# Antibody Fv variants against a Cro/CI family transcriptional regulator

A glutamate on a loop just beyond a helix marked the site on this target, a Cro/CI family transcriptional regulator from Bacillales. In the starting complex, hydrogen-bonding side chains from both chains of an antibody Fv surrounded it. Structures and effects on binding alike came from a computer model, not from measurement.

Target sequence: MLKNSVREFRARFRFSQQDLADKIGVTRQTIGLIEKGDYAPSVTLALKIAAAFEVPVEEVFRLEGEI

Starting design: VH: QVQLVQSGAEVKKPGASVKVSCKASGYNFTNTYINWMRQAPGQGLEWMGWIYTYNAMTKYADKFQGRVTFTLDTSISTAYMELSRLRSDDTAVYYCARKRRGQPALDYWGQGTLVTVSS VL: DVVMTQSPLSLPVTLGQPASISCRSSQSLVLFRGITYLHWYLQKPGQSPQLLIYKASNRASGVPDRFSGSGSGTDFTLKISRVEAEDVGVYYCMQNIQHPYTFGQGTKLEIK

Backbone model:
């Protein structure tokens, strides 16, 4: 199951959903769906999100369960 | 080997602008951050922000928002910092430093560029 | 902003003796899954800063093993097991858990 910390990182960086959406080239609604877990981003989009937060993609998106 | 080479010292009058270059070599410039810091004479280090070399996405420290602009020329692996409306307390050595994607630290620093603002 | 407080600010040390520098942050530098965003830099006289320790305890490439970092949360320590003449300079801790990145005031290490 894909888990994410997008909302937590947005708070750390003081980004609104619109601010993050503008920086990475998607809609605010897309950020909202990602945060809820209703939309799994492409690898490219996940990497762009992680770059905005200056962390490895695994800090923002994780598979939870067995290795 | 990784190098960041900055442009030479500048002397400016209050109200002018300065543009400092930072040329990278010895590594793949893309997908890295170039951070900018400054150090006033006899003082500590102050972070100004970063630019991400993949897409020119920027983050500016609030203190400099509206006065600083970061840009890139990826064809020559170079980042630029422009600071406008200079005042005497902008006198400092300005540094660029690399942060690699997925690495939290600023691992290589340029040699510094002294900017002196005097009337 | 996260305030970084170093002590001591001036550190005279006899060659060959140990040295210890403290860095305290005004809030935790440990992110959700235990990664620590605290780094140490040395600025030798007339030079730009150079990375010594990243993520509190990891030595950067080429850094001698007499340098070590420890700590967690808000309290961090840089240790030099045996000070050498080349260790003279100003040591800075830096956090980048959030913006703006902030540095400690610096600790000037001198040989007495």
């Amino acid at each position: 199951m894909l888990k994410n910390s997008v909302r937590e990182f947005r708070a750390r960086f003081r980004f609104s959903q619109q601010d993050l959406a503008d920086k990475i080239g998607v809609t605010r609604q897309t950020i909202g769906l990602i945060e809820k877990g209703d939309y799994a981003p492409s690898v490219t989009l996940a990497l762009k999100i992680a770059a905005a937060f200056e962390v490895p993609v695994e800090e923002v998106f994780r598979l939870e369960g067995e290795i | 080997q990784v190098q960041l080479v900055q442009s030479g010292a500048e002397v400016k009058k209050p109200g002018a602008s300065v543009k400092v270059s930072c040329k990278a070599s010895g590594y793949n410039f893309t997908n890295t951050y170039i951070n900018w810091m400054r150090q006033a004479p006899g003082q500590g280090l102050e972070w100004m922000g970063w630019i991400y070399t993949y897409n020119a996405m920027t983050k500016y420290a609030d203190k400099f928002q509206g006065r600083v602009t970061f840009t890139l020329d990826t064809s020559i692996s170079t980042a630029y910092m422009e600071l406008s409306r200079l005042r005497s307390d902008d006198t400092a050595v300005y540094y660029c430093a690399r942060k690699r994607r997925g690495q939290p630290a600023l691992d290589y620093w340029g040699q510094g560029t002294l900017v002196t603002v005097s009337s | 902003d996260v305030v970084m407080t170093q002590s001591p600010l001036s550190l005279p040390v006899t060659l060959g003796q140990p040295a210890s520098i403290s860095c305290r942050s005004s809030q935790s530098l440990v992110l959700f899954r235990g990664i620590t965003y605290l780094h140490w830099y040395l600025q030798k006289p007339g030079q730009s800063p150079q990375l010594l320790i990243y993520k509190a305890s990891n030595r950067a490439s080429g850094v001698p093993d007499r340098f070590s970092g420890s700590g967690s949360g808000t309290d961090f320590t840089l240790k030099i097991s045996r000070v050498e003449a080349e260790d003279v300079g100003v040591y800075y801790c830096m956090q980048n858990i959030q913006h703006p990145y902030t540095f400690g005031q610096g600790t000037k290490l001198e040989i007495k």

Binder residues are labelled heavy or light, and numbering runs sequentially along each chain rather than following an antibody scheme.

The glutamate, target Glu54, was hydrogen-bonded by heavy Trp50, light His99 and light Tyr101. The heavy chain also covered the neighbouring helix around target Ala51, while the light chain lay against the helix bearing target Phe9, Arg12 and Phe13.

## 1. Heavy p.Tyr52Met

Heavy Tyr52, in CDR-H2, rested against target Ala51 and was changed to methionine. The variant ranked worse than the starting design and was set aside. It could not be placed reliably on the target, so its contacts were unknown. A flat ring may cover the small alanine on this helix better than a flexible chain does.

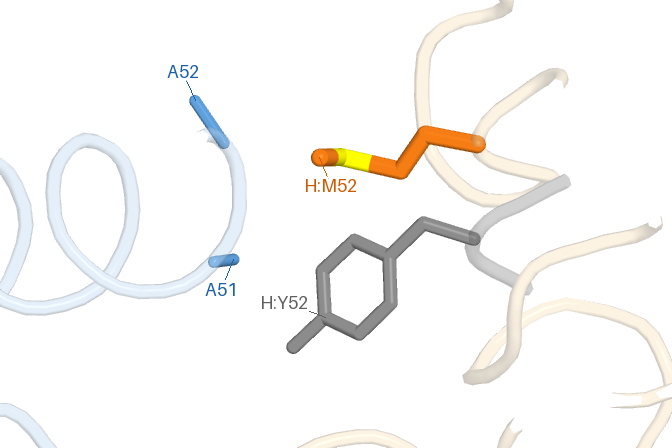
Heavy p.Tyr52Met beside target Ala51 and Ala52, with the old side chain gray, the new one orange and target residues blue. Dashes in these pictures mark polar contacts in a single prediction; the text counts only contacts that most of the models share.

## 2. Light p.His99Thr

Threonine replaced light His99, a CDR-L3 residue that lay against target Phe13 and hydrogen-bonded to target Glu54. Predicted affinity fell relative to the start. No dependable complex emerged, but threonine was probably too short to span the same neighbours.

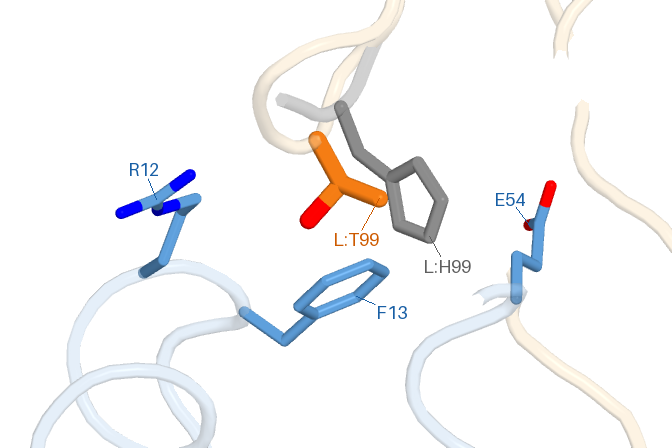
Light p.His99Thr with target Arg12, Phe13 and Glu54.

## 3. Heavy p.Lys99His / light p.Gln98Asp

Heavy Lys99, in CDR-H3, donated a hydrogen bond to the backbone of target Glu54, while light Gln98, in CDR-L3, only grazed target Arg12 and Arg14. Changing them to histidine and aspartate was predicted to impair binding. The resulting geometry was uncertain. Histidine may have lacked the reach of lysine, although neither change was tested alone.

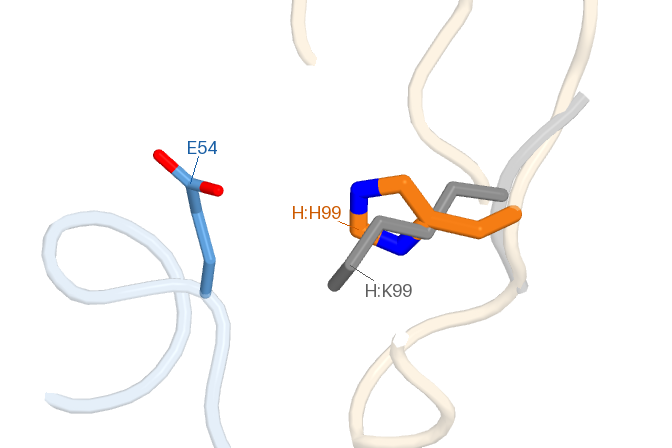
Heavy p.Lys99His near target Glu54, with the variant overlaid on the earlier design's pose.

## 4. Light p.Asn96Asp

Light Asn96, in CDR-L3, used its backbone to hydrogen-bond to target Arg12. Aspartate, similar in shape but negatively charged, was predicted to be deleterious, and the binding mode was left unresolved. A backbone bond does not depend directly on the side chain, so that contact did not explain the result. The amide may have helped to shape the loop.

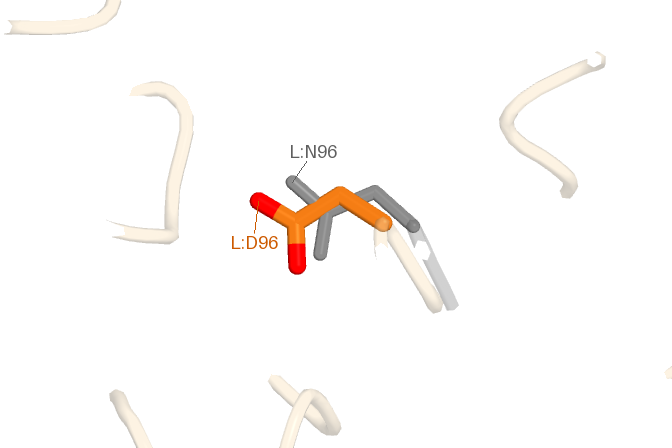
Light p.Asn96Asp overlaid on the earlier design's pose, with no target residue near enough to draw.

## 5. Heavy p.Arg101Lys / light p.Tyr101Phe

Heavy Arg101, in CDR-H3, bonded to the backbone of target Leu47 and leaned on target Ala51. Light Tyr101, in CDR-L3, touched and hydrogen-bonded to target Glu54. With lysine and phenylalanine in their places, the design ranked worse than the start and had no trustworthy placement. Losing the hydroxyl aimed at the glutamate was a plausible cause, but the lysine could also have contributed.

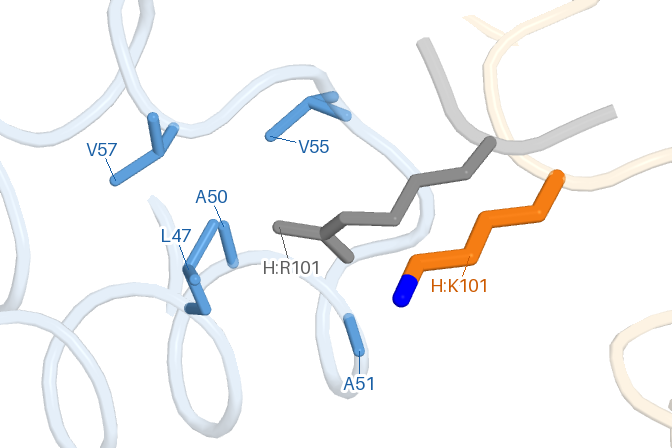
Heavy p.Arg101Lys with target Leu47, Ala50, Ala51, Val55 and Val57.

## 6. Light p.His99Arg

Arginine took the place of light His99, the ring that met target Phe13 and Glu54. This was predicted to weaken binding, and the new contacts could not be established. Although arginine can pair with glutamate, its long chain and broad head may have fitted this spot poorly. Together with the threonine result, that suggested a preference for histidine's size and shape.

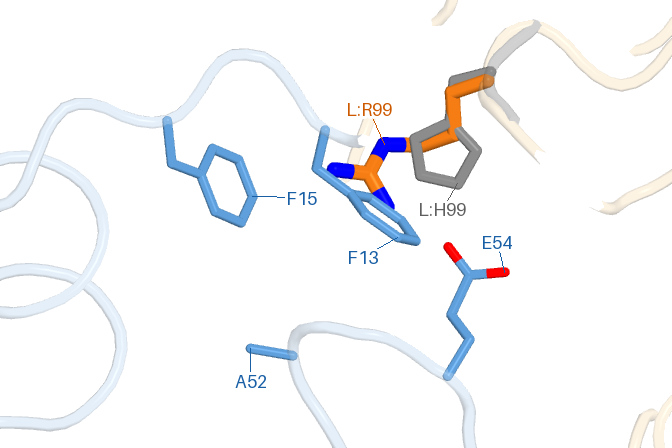
Light p.His99Arg overlaid on the earlier design's pose, among target Phe13, Phe15, Ala52 and Glu54.

## 7. Light p.Tyr101His

Light Tyr101, which pressed against target Glu54 and hydrogen-bonded to it, became histidine. The change was predicted to be neutral and was not kept.

Histidine preserved the hydrogen bond without the packing, so a polar ring seemed sufficient. Elsewhere, gains included a salt bridge from heavy Asp62 to target Arg14, while light Ile97 lost its backbone bond to target Arg12. These shifts may have offset one another.

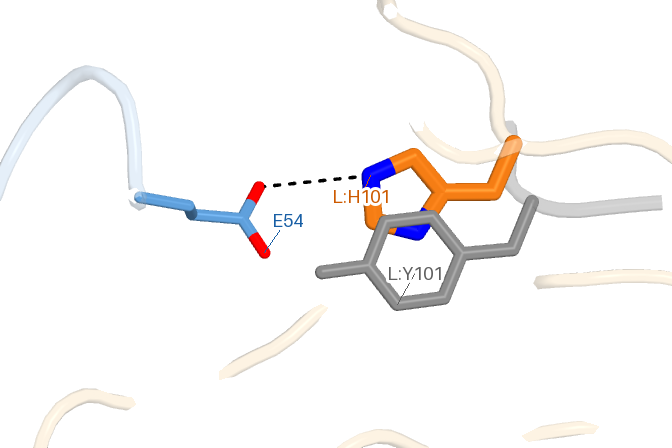
Light p.Tyr101His next to target Glu54.

## 8. Light p.Phe32Ile

In CDR-L1, light Phe32 lay across target Glu8 and Phe9. Exchanging it for isoleucine left predicted affinity about the same, and the start remained the best design so far. The smaller side chain only brushed target Ser5 and Glu8, which suggested that the aromatic packing had contributed little in this design.

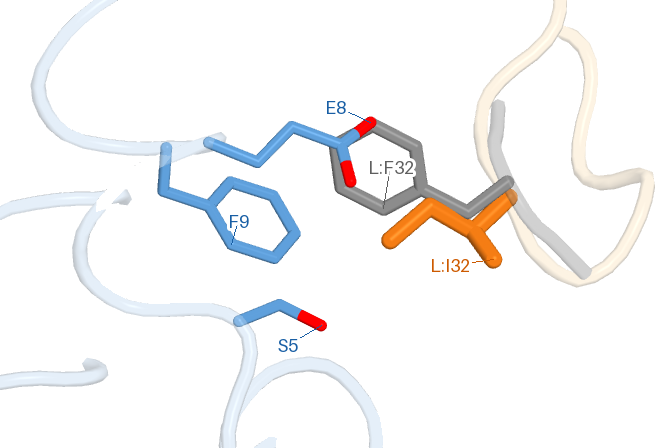
Light p.Phe32Ile with target Ser5, Glu8 and Phe9.

## 9. Heavy p.Tyr33Phe / heavy p.Gly102Asn

Heavy Tyr33, in CDR-H1, contacted target Ala51 and Glu54 and hydrogen-bonded to the alanine's backbone. Heavy Gly102, in CDR-H3, scarcely reached target Pro56. The variant with phenylalanine and asparagine ranked level with the start and was not carried forward.

Heavy Phe33 kept the packing but lacked the hydrogen bond, and heavy Asn102 settled against target Pro56. A loss and a gain may have cancelled, or both effects may have been small.

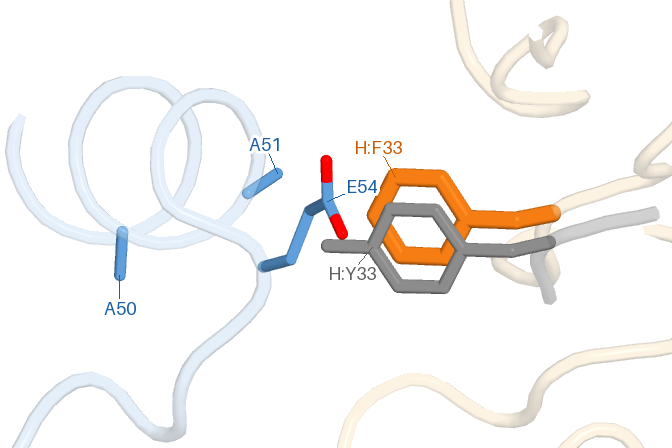
Heavy p.Tyr33Phe with target Ala50, Ala51 and Glu54.

## 10. Heavy p.Arg101His / heavy p.Gly102Asp

Histidine replaced heavy Arg101, which reached target Ala51 and the backbone of target Leu47, and aspartate replaced heavy Gly102, at the edge of target Pro56. Predicted affinity rose sharply, and this became the best design so far.

The contacts did not explain the gain: heavy His101 merely skimmed target Glu54, Val55 and Pro56, and heavy Asp102 hardly met the proline. A less positive or less flexible CDR-H3 may have suited the site, but the credit could not be divided between the changes.

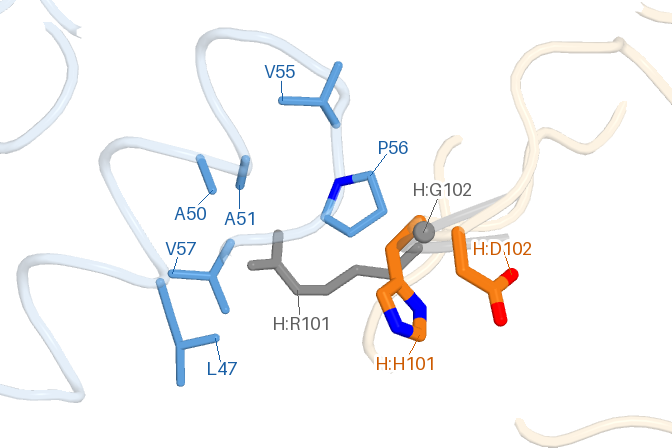
Heavy p.Arg101His / heavy p.Gly102Asp with target Leu47, Ala50, Ala51, Val55, Pro56 and Val57.

## 11. Heavy p.Lys99Tyr / light p.Gln98Arg

In the updated design, heavy Lys99 still bonded to the backbone of target Glu54, and light Gln98 lightly met target Arg12, Phe13 and Arg14. Tyrosine and arginine at these positions were predicted to impair binding severely. No reliable arrangement was found. The bulky ring may have disrupted the backbone bond, or the added positive charge may have been repelled by the target's arginines.

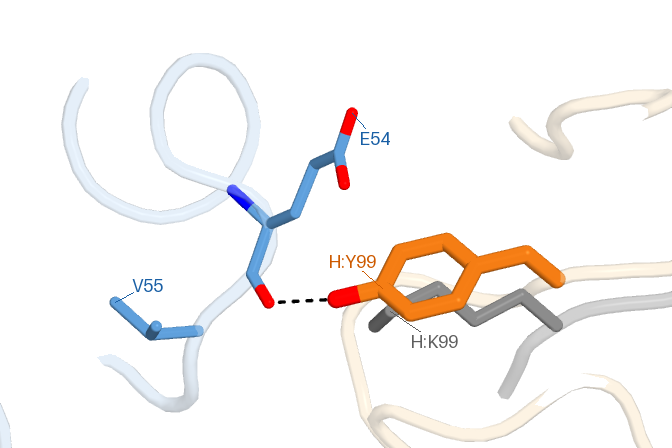
Heavy p.Lys99Tyr beside target Glu54 and Val55.

## 12. Light p.Ile35Pro

Light Ile35, a CDR-L1 residue resting on target Glu59, was changed to proline. The variant ranked worse than the best design so far.

Proline made only faint contact with that glutamate. Target Arg12 also lost its packing with light Tyr37 and its bonds to the backbones of light Asn96 and Ile97, though it gained packing with the latter. Proline's constrained backbone may have reshaped the loop and disturbed the arginine's seat.

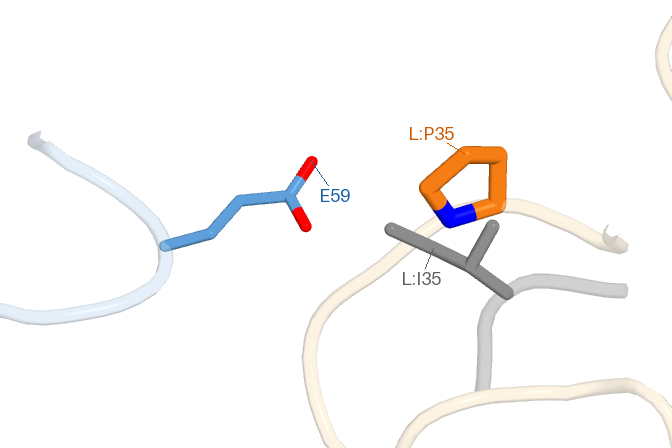
Light p.Ile35Pro next to target Glu59.

## 13. Heavy p.Tyr33Phe

This trial removed only the hydroxyl of heavy Tyr33, which sat against target Ala51 and Glu54 and bonded to the alanine's backbone. Predicted affinity fell steeply, and the complex could not be modelled with confidence.

The hydrogen bond therefore appeared important in this design. Its loss had been tolerated in trial 9, perhaps because heavy Arg101 still held the same helix or because heavy Asn102 compensated.

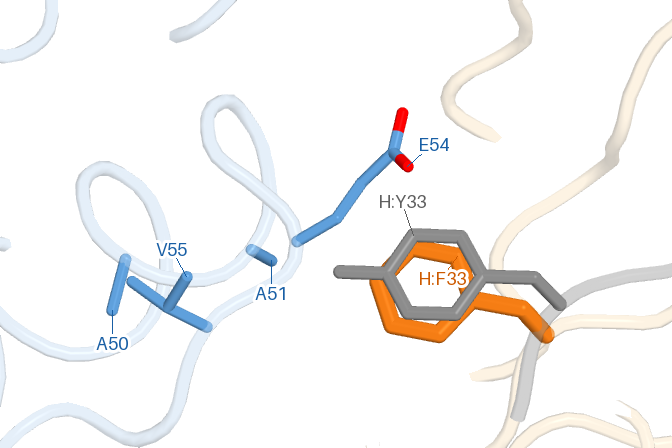
Heavy p.Tyr33Phe with target Ala50, Ala51, Glu54 and Val55.

## 14. Heavy p.Asn55Leu

Heavy Asn55, in CDR-H2, had no consistent contact with the target. Leucine there was predicted to strengthen binding greatly and was carried forward.

Heavy Leu55 lay against target Lys48. The hydrocarbon stem of a lysine offers a nonpolar surface, so leucine probably extended the patch covering this helix. Farther away, heavy His101 closed onto target Pro56 and light Gln98 gained a hydrogen bond to target Arg14, while light Leu31 left target Phe9.

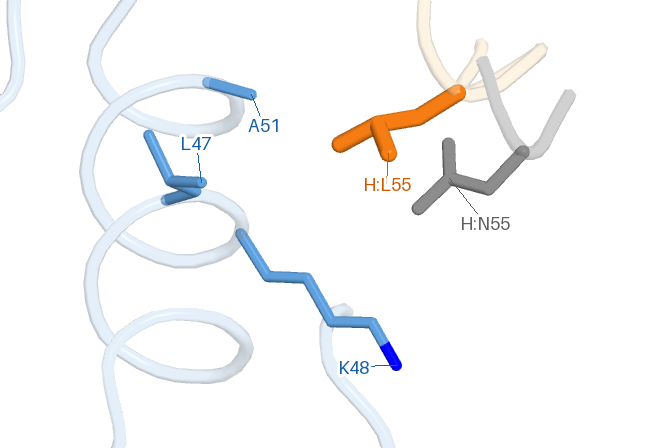
Heavy p.Asn55Leu with target Leu47, Lys48 and Ala51.

## 15. Light p.Leu31Asp

Light Leu31, in CDR-L1, now leaned on target Arg12 and was changed to aspartate. This was predicted to be beneficial, making the variant the best design so far.

Light Asp31 only grazed the arginine, so any attraction probably acted at a distance rather than through a salt bridge. Nearby, light Arg33 gave up hydrogen bonds to target Ser5 and Glu59 and moved onto target Phe9, away from target Arg62 but close to target Arg12. The aspartate may have eased that crowding of positive charge.

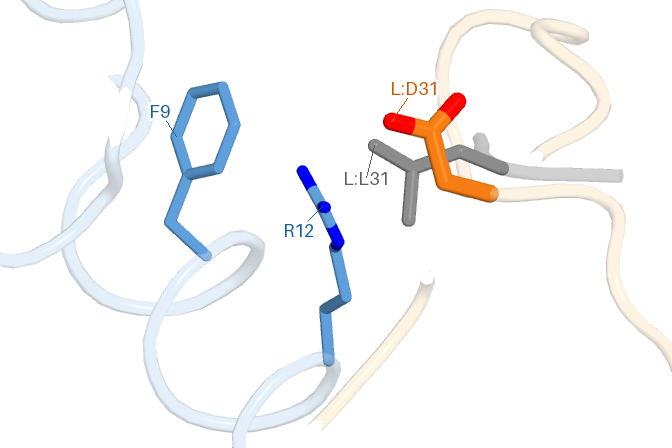
Light p.Leu31Asp with target Phe9 and Arg12.

## 16. Light p.His99Lys

Lysine replaced light His99, which touched target Phe13, hydrogen-bonded to target Glu54 and bonded through its backbone to target Arg14. The change was predicted to weaken binding and was dropped.

Light Lys99 still met the phenylalanine and formed a salt bridge with the glutamate. However, the backbone bond disappeared, as did the packing of heavy Lys99 against target Glu54. As with arginine, a complementary charge apparently could not replace the fit of the histidine ring.

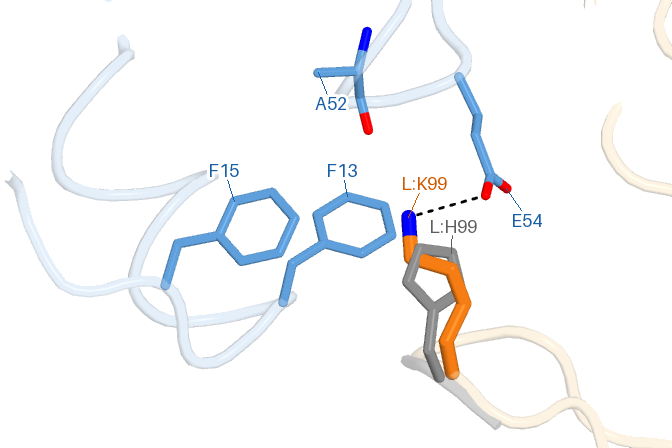
Light p.His99Lys among target Phe13, Phe15, Ala52 and Glu54.

## 17. Heavy p.His101Trp / light p.Ile97Met

Heavy His101 rested on target Pro56, and light Ile97, in CDR-L3, held target Arg12 by packing and a backbone hydrogen bond. Tryptophan and methionine together were predicted to be neutral and were not adopted.

Each new residue reproduced its predecessor's contacts, which probably accounted for the tolerance. Target Arg14 traded its bond to light His99 for one to light Gln27, and heavy Asp102 lost its packing on target Pro56.

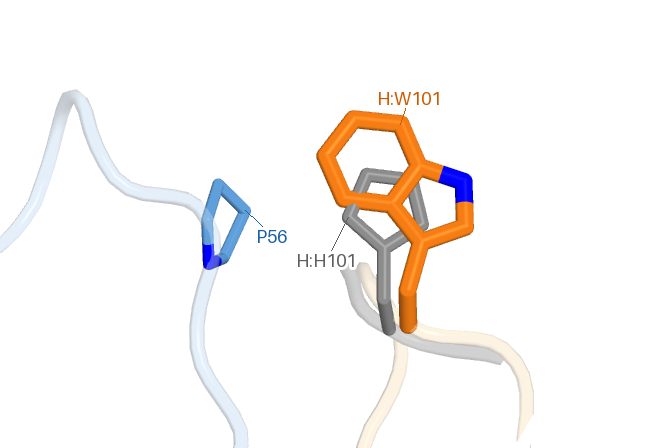
Heavy p.His101Trp beside target Pro56.

## 18. Heavy p.His101Phe

Heavy His101, lying against target Pro56, was changed to phenylalanine alone. Predicted affinity held about steady, so histidine stayed. The new ring also covered the proline, although heavy Tyr33 lost packing with target Ala51 and heavy Lys99 lost its bond to the backbone of target Glu54. Aromatic faces commonly pair with proline, and the kind of ring seemed to matter little.

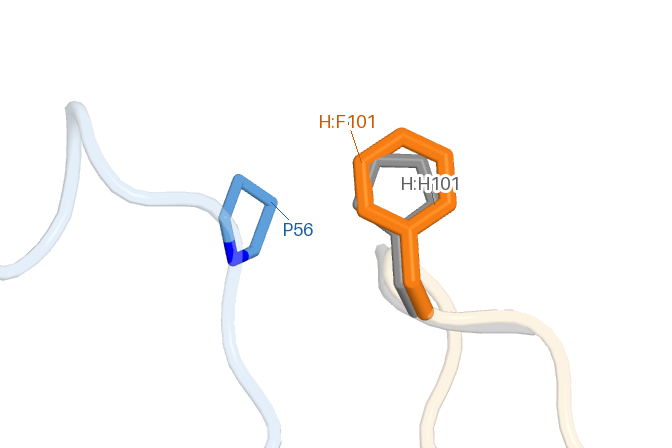
Heavy p.His101Phe beside target Pro56.

## The overall best design

The design from trial 15 was the best overall. It carried heavy p.Asn55Leu / heavy p.Arg101His / heavy p.Gly102Asp / light p.Leu31Asp, ranked far better than the start and had a confidently predicted interface.

Final design: VH: QVQLVQSGAEVKKPGASVKVSCKASGYNFTNTYINWMRQAPGQGLEWMGWIYTYLAMTKYADKFQGRVTFTLDTSISTAYMELSRLRSDDTAVYYCARKRHDQPALDYWGQGTLVTVSS VL: DVVMTQSPLSLPVTLGQPASISCRSSQSLVDFRGITYLHWYLQKPGQSPQLLIYKASNRASGVPDRFSGSGSGTDFTLKISRVEAEDVGVYYCMQNIQHPYTFGQGTKLEIK

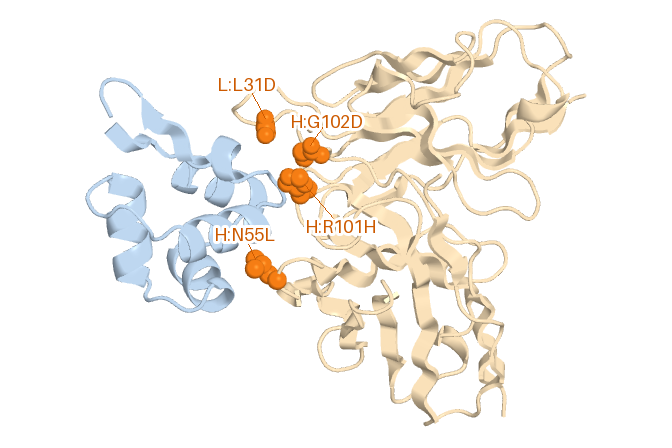
The whole final complex, with the target pale blue, the binder pale orange and side chains that differ from the start shown as orange spheres.

## What the predictions favored

The predictions favored well-fitted hydrogen-bond donors around target Glu54: heavy Trp50, which was never varied, histidine at light 99, and tyrosine or histidine at light 101. Lysine was the safest choice at heavy 99, although it was only changed in pairs and its backbone bond was once lost without penalty.

On the helix carrying target Lys48 and Ala51, they favored a hydroxyl-bearing tyrosine at heavy 33, the tyrosine ring at heavy 52 and a nonpolar leucine at heavy 55. Target Pro56 was suited by an aromatic ring at heavy 101, with aspartate alongside at heavy 102. Around target Arg12, the preferred arrangement combined aspartate at light 31 with contacts from light Tyr37 and the backbones of light Asn96 and Ile97. Light 32 and 97 each tolerated another hydrophobic side chain.

The changes to avoid, as predicted, were threonine, arginine or lysine at light 99, methionine at heavy 52, proline at light 35, aspartate at light 96, and loss of the heavy Tyr33 hydroxyl once CDR-H3 carried histidine and aspartate. Placing an opposite charge near a charged target residue was not enough by itself, and seemed to help only where the surrounding fit could accommodate it.